# Reading a nanobody interface with the HigA antidote protein

The target is a bacterial HigA family addiction module antidote protein: MERRPVHPGSVFLEDVMKPLNLSVTDAARMLGVSRKTLSEFVNEKASLSPEMALRISKATNTSAESWLNMQLKLTIWNARQHEPDNVIPFPLAV

The starting binder is a nanobody: QVQLVETGGGLVQPGGSLRLSCTASGFSISKKLGTWYRQAPGKQRELVAVIFNDGSRTNYTDSVRGRFTISRDNTKNMVYLQMNSLKPEDTAVYYCNVALLGSWGQGTQVTVSS

Modelled complex:
């Protein structure tokens, strides 16, 4: 992971909502979530939850896991920017 | 008017390589994320790869990470998917758009078989 991975919220906005001419209000209603929840997701303020991934999967007939895999890489990338320095390795068998 | 056309699919042996192309017409791709999806028989379409407008950032689904590389050439209005170390599991129709209601692309078939 060299650079910040693309947020799945940006993919959903640019590749799903915009081509279908869906507003945040309409897409949120159709996904069964609040407008705030969807807005935070597509503006990269919130991570993709498993529940939201299942909602997107049902709405678009796309694999929930494929969306979550992209979120996983972003989540790990974010964590690595502040990698912990107070961890003592477990004495594992070598 | 607005169309995304996928090309470059074919039959290839396991371990082989293919390069897919997505050609945009009727609009400029330079203001749009480039994406690739694939759909194997009997399965849902899955998001495979994404590249930012300027090519600076990417993301991939886990099953293709390290083997596939998405790229773009905004001057040619194109997005590419370089697929290396192909496996039978990669057999699918590949789309450079979300083939939902009113989809523009027909996809390109990739078949990986011994």
């Amino acid at each position: 992971m060299e650079r910040r991975p693309v947020h799945p919220g940006s993919v959903f906005l640019e590749d799903v909502m915009k081509p279908l001419n869906l507003s945040v209000t309409d897409a949120a209603r159709m996904l069964g979530v609040s407008r705030k929840t969807l807005s935070e997701f597509v503006n990269e303020k919130a991570s993709l939850s498993p529940e939201m991934a299942l909602r997107i999967s049902k709405a678009t007939n796309t694999s929930a896991e494929s969306w979550l895999n992209m979120q996983l890489k972003l989540t790990i990338w974010n964590a690595r920017q502040h990698e912990p320095d107070n961890v003592i390795p477990f004495p594992l068998a070598v | 008017q607005v169309q995304l056309v996928e090309t470059g699919g074919g039959l290839v042996q396991p371990g082989g390589s293919l390069r897919l192309s997505c050609t945009a017409s009727g609009f400029s791709i330079s203001k749009k994320l480039g994406t690739w999806y694939r759909q194997a028989p009997g399965k849902q379409r899955e998001l495979v790869a994404v590249i930012f407008n300027d090519g600076s950032r990417t993301n991939y689904t886990d099953s293709v990470r390290g083997r596939f590389t998405i790229s773009r050439d905004n001057t040619k209005n194109m997005v590419y998917l370089q697929m290396n170390s192909l496996k039978p599991e990669d057999t699918a129709v590949y789309y450079c758009n979300v083939a939902l209601l009113g989809s523009w692309g027909q996809g390109t078939q990739v078949t990986v078989s011994s």

Residues are numbered sequentially along each chain, not by an antibody scheme. The site is mostly helical, spanning the target's Ser10 to Leu20 and Ser57 to Lys73, with a loop from Arg3 to Val6 alongside.

Nothing here is measured: the structures and the effects on binding all come from computation. Each variant is built on, and compared with, the best design so far, called the incumbent.

## 1. L33E, V50I and R57F

What happens when CDR1 takes L33E and CDR2 takes V50I and R57F?

Result: Predicted binding is greatly reduced, and the variant cannot be placed reliably. In the incumbent, binder Leu33 rests against the target's Ser10, Val11 and Glu14, so a glutamate there could meet repulsion. Binder Val50 touches the target's Val6, Val11 and Met70, and binder Arg57 lies against the target's Arg4. Any of the substitutions could be responsible.

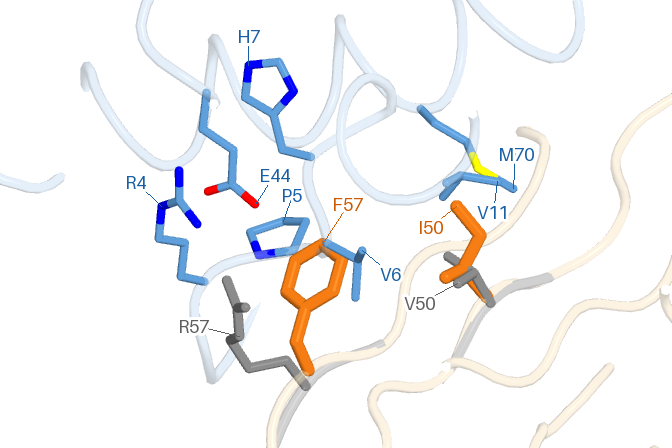
R57F and V50I on the earlier pose near target Arg4, Val6, Val11 and Met70, with old side chains gray, new ones orange and target residues blue. Throughout, dashed lines are the polar contacts of just the one model drawn; some don't hold up in repeat predictions, and the text doesn't count them.

## 2. T58E, N59L and L100F

How do T58E and N59L in CDR2 fare with L100F in CDR3?

Result: The variant is predicted to bind far more weakly, with no dependable pose. Binder Asn59 normally nestles against the target's Pro5, Val6 and Met70, hydrogen bonding to the backbone of the latter two. Leucine's side chain cannot make those bonds, a plausible cost, though the other substitutions may contribute.

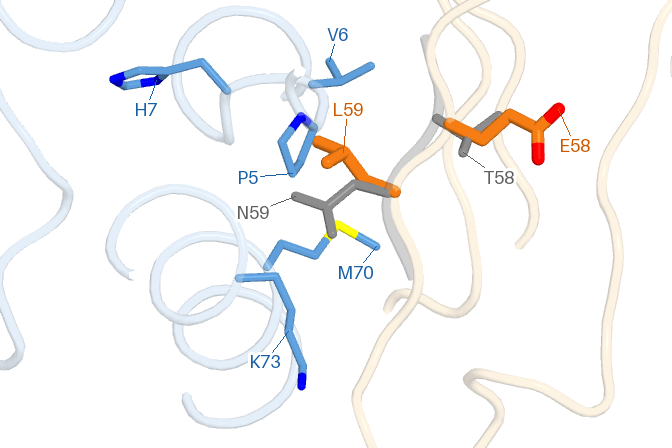
N59L and T58E on the earlier pose, near target Pro5, Val6 and Met70.

## 3. V50L and N59L

What do two CDR2 leucines, V50L and N59L, bring?

Result: Predicted binding falls sharply, and the model settles on no clear complex. Both original side chains touch the target's Val6 and Met70. Leucine suits such hydrophobic neighbors in principle, but shape and hydrogen bonding may matter more here.

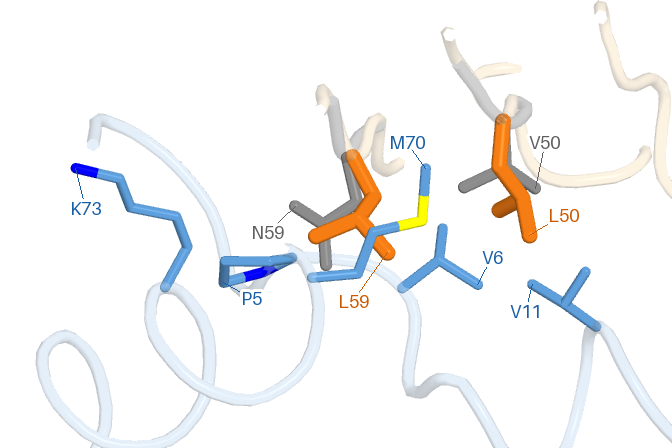
N59L and V50L on the earlier pose, near target Val6, Val11 and Met70.

## 4. S56A, R57L and T58I

What if S56A, R57L and T58I make CDR2 more hydrophobic?

Result: This variant is also predicted to bind much more weakly, its placement uncertain. The original stretch follows the target's Arg3, Arg4 and Val6. Removing binder Arg57 should relieve like-charge proximity to the target's Arg4, but any benefit is apparently outweighed.

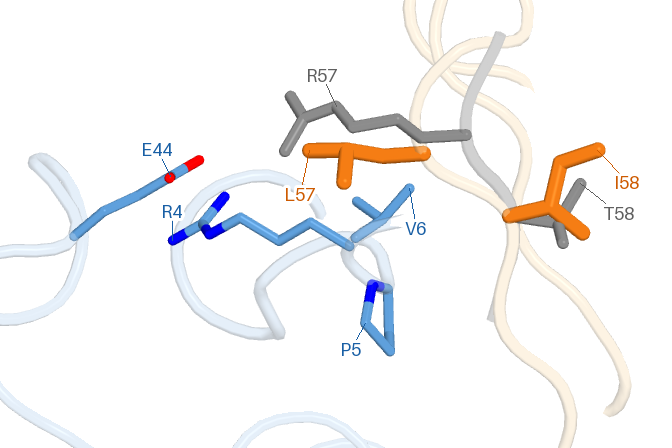
R57L and T58I on the earlier pose, near target Arg4, Pro5 and Val6.

## 5. V50F

What does V50F alone do in CDR2?

Result: Predicted binding is severely reduced, and no trustworthy pose emerges. Binder Val50 fits against the target's Val6, Val11 and Met70. Phenylalanine is also hydrophobic but much larger, so the likely problem is lack of room.

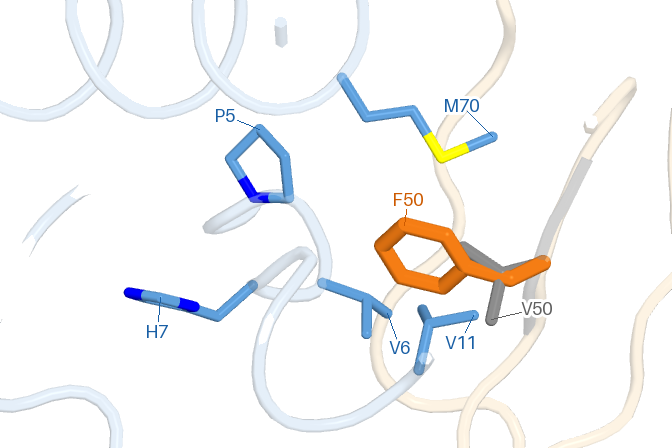
V50F on the earlier pose, near target Val6, Val11 and Met70.

## 6. N59W and V98K

How does N59W in CDR2 combine with V98K in CDR3?

Result: The pair is predicted to bind far more weakly, without a reliable arrangement. Binder Val98 has no lasting target contact, whereas tryptophan replaces the compact, hydrogen-bonding Asn59 with a bulky ring system. Suspicion falls on position 59, though it is not tested alone.

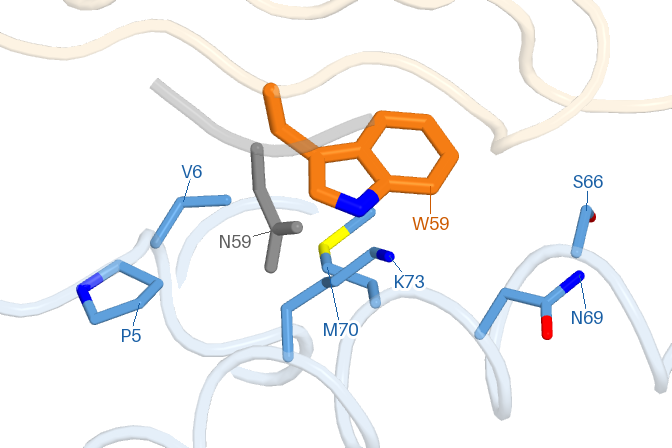
N59W near target Pro5, Val6, Met70 and Lys73.

## 7. N97E

What follows from N97E at the base of CDR3?

Result: Predicted binding is reduced. Binder Asn97 only grazes the target's Asp15, while glutamate presses against it. Bringing two negative charges together probably costs more than the added contact earns.

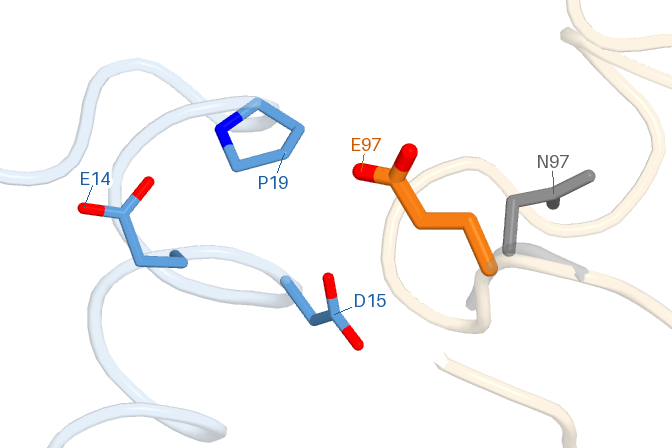
N97E near target Glu14, Asp15 and Pro19.

## 8. T58M

Does T58M in CDR2 make a difference?

Result: Predicted binding is essentially unchanged. Threonine and methionine both keep the backbone-to-backbone hydrogen bond with the target's Val6, which may explain why this side-chain swap matters little. The incumbent stays.

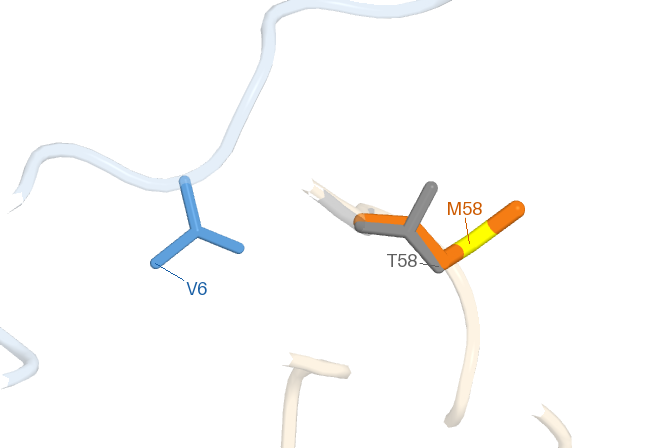
T58M beside target Val6.

## 9. N97D

What about N97D, a shorter acid in CDR3?

Result: The variant is predicted to bind much more weakly and has no dependable pose. Aspartate is nearly asparagine's shape, so repulsion from the target's Asp15 is the natural inference, as with glutamate. The contacts do not explain why this penalty is larger.

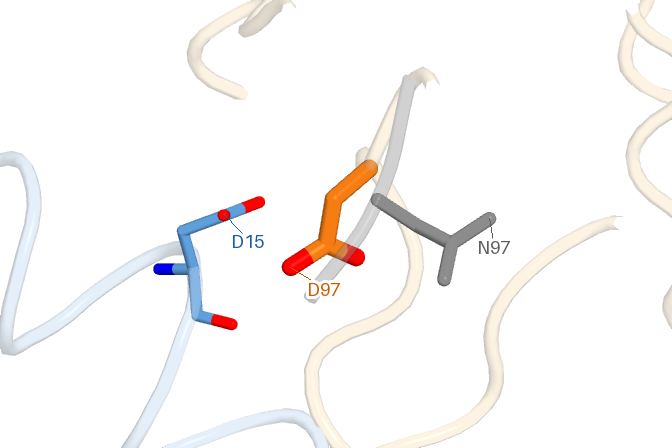
N97D on the earlier pose, beside target Asp15.

## 10. L33V and T58Q

How do L33V in CDR1 and T58Q in CDR2 perform?

Result: Predicted binding drops steeply. Binder Val33 still reaches the target's Glu14 but loses Ser10 and Val11, and binder Leu47 also loses the target's Val11. Binder Gln58 keeps its backbone bond, so thinner coverage of this helix seems the likelier cause.

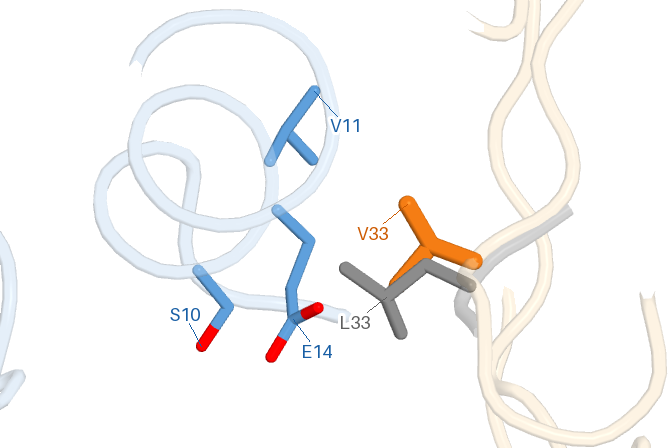
L33V near target Ser10, Val11 and Glu14.

## 11. S56I, N59L and L100F

What happens when S56I joins N59L and L100F?

Result: Predicted binding is far weaker, and the complex is too uncertain to read. In the incumbent, binder Ser56 has a backbone-mediated hydrogen bond with the target's Arg3, and binder Leu100 brushes the target's Val16 and Leu20. Losing the Asn59 side-chain bonds is again a possible cause, but is not isolated.

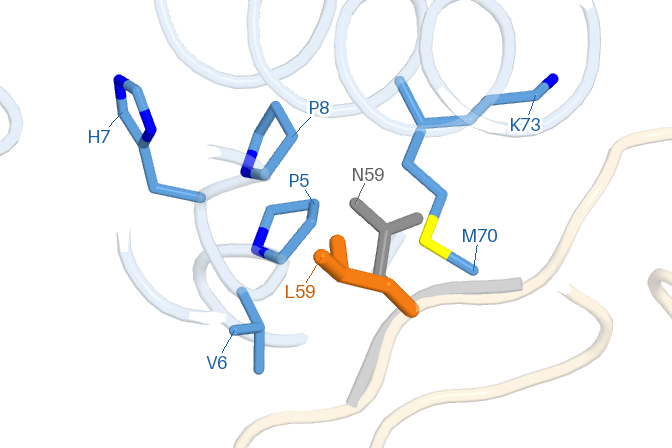
N59L on the earlier pose, near target Pro5, Val6 and Met70.

## 12. K32E, N59S and L101I

What comes of K32E, N59S and L101I, one in each CDR?

Result: The variant is predicted to bind far more weakly, with no convincing placement. Neither binder Lys32 nor Leu101 holds a steady target contact in the incumbent. Serine at 59 is polar but may be too short to replace asparagine's bonds, and the added negative charge at 32 could also hurt.

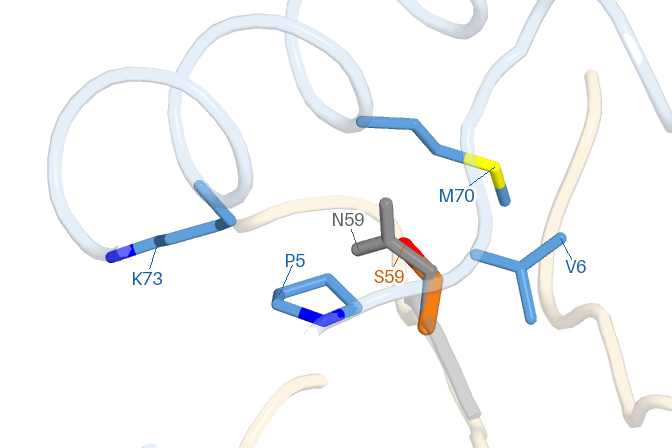
N59S on the earlier pose, near target Pro5, Val6 and Met70.

## 13. F52N

What does F52N do in CDR2?

Result: Predicted binding is improved, and this variant becomes the incumbent. Both phenylalanine and asparagine only skim the target's Val6, so the contacts do not explain the gain.

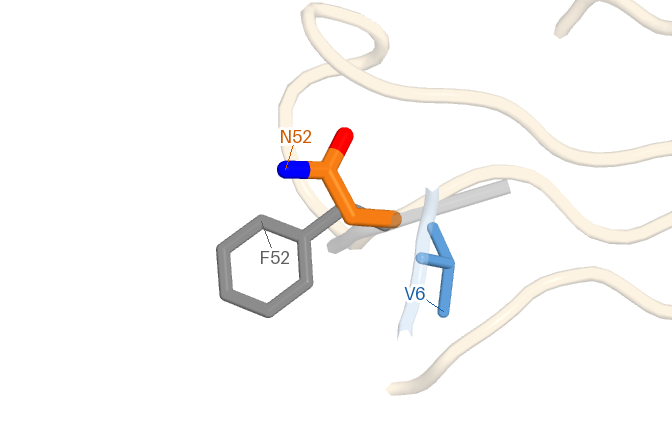
F52N beside target Val6.

## 14. N97P, V98R and L101V

How does CDR3 respond to N97P, V98R and L101V?

Result: The variant is predicted to bind more tightly, and all three substitutions carry forward. Binder Pro97 gives up a faint contact with the target's Asp15, while binder Arg98 lightly touches Asp15 and Pro19. Binder Val101 settles against the target's Thr60, where leucine only grazed Pro19.

Elsewhere, binder Lys32 gains a salt bridge to the target's Asp15, and binder Gln44 trades its hydrogen bond with the target's Asn61 for one to the Thr62 backbone. Better charge matching may help, but no single substitution can take the credit.

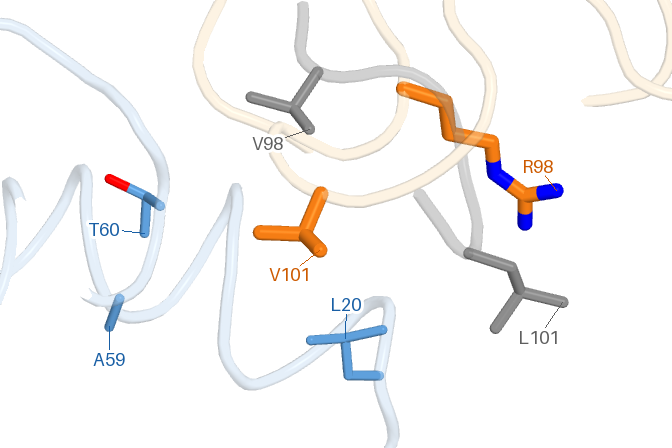
L101V and V98R, with the old binder laid onto the new pose, near target Leu20, Ala59 and Thr60.

## 15. L33Y and V101S

What is the effect of L33Y in CDR1 with V101S in CDR3?

Result: Predicted binding is improved, making this the new incumbent. Binder Tyr33 keeps the target's Ser10 and Glu14, exchanges Val11 for Val6, and adds a backbone-mediated hydrogen bond with Glu14. Binder Ser101 touches the target's Leu20 instead of Thr60.

Binder Tyr37 and Trp104 now meet the target's Thr62, and binder Gln44 regains its bond to Asn61, although some contacts with the target's Ser66 and Thr62 disappear. Tyrosine's longer reach may help, but the substitutions are not separated.

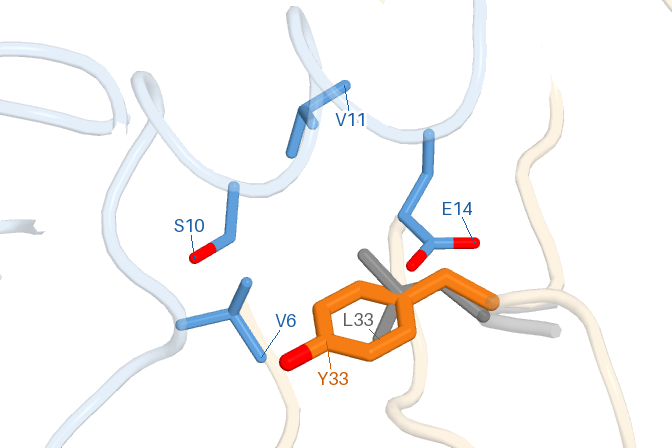
L33Y near target Val6, Ser10, Val11 and Glu14.

## 16. T58S, L100V and S101K

How does T58S in CDR2 fare with L100V and S101K in CDR3?

Result: The variant is predicted to bind more weakly, so the incumbent stays. Binder Ser58 and Val100 preserve their backbone bonds, but the shorter valine no longer reaches the target's Trp67. Binder Lys101 adds contact with the target's Thr60, while binder Tyr33 loses its hydrogen bond and Trp104 its contact with the target's Thr62. These losses together may explain the decline.

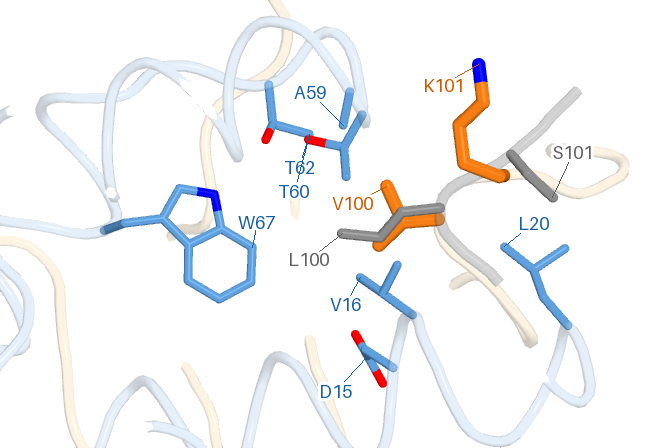
L100V and S101K near target Asp15, Val16, Leu20, Thr60 and Trp67.

## What this target wants from a binder

The best design overall is variant 15: QVQLVETGGGLVQPGGSLRLSCTASGFSISKKYGTWYRQAPGKQRELVAVINNDGSRTNYTDSVRGRFTISRDNTKNMVYLQMNSLKPEDTAVYYCPRALSGSWGQGTQVTVSS

It carries L33Y, F52N, N97P, V98R and L101S. Its modelled interface is confident, and it is predicted to bind much more tightly than the starting nanobody.

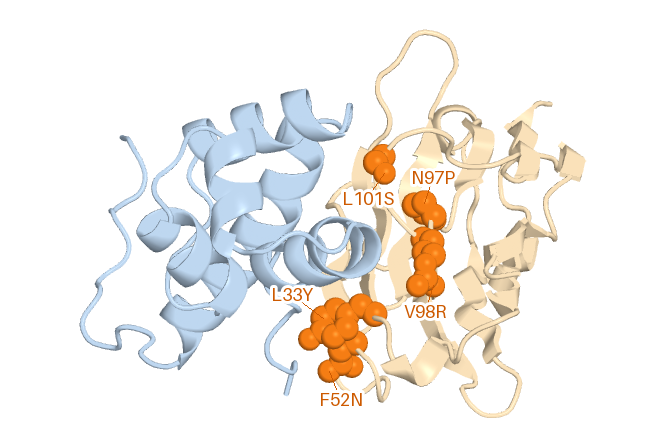
The final complex, with the target pale blue, the binder pale orange and side chains that differ from the start as orange spheres.

The predictions favor a binder that surrounds the target's Asp15 with complementary partners: Lys32 for a salt bridge, Thr35 and Tyr37 for hydrogen bonds, and the backbone of Leu100.

Against the target's hydrophobic Val6, Val11, Trp67 and Met70, they favor Leu47, a small Val50 and an Asn59 that also bonds to the target's backbone. Binder position 58 works through its backbone and accepts methionine. Asparagine is preferred to phenylalanine at 52. Tyrosine at 33 and leucine at 100 appear to supply useful reach, though neither is tested alone. In the binder's framework, Gln44, Arg45 and Thr61 provide hydrogen bonds, and Asp62 pairs with the target's Lys73.

The clearest things to avoid are an acid at binder position 97 and phenylalanine at 50. Replacing Asn59, or shortening 33 or 100 to valine, also accompanies weaker predicted binding, though always alongside other substitutions.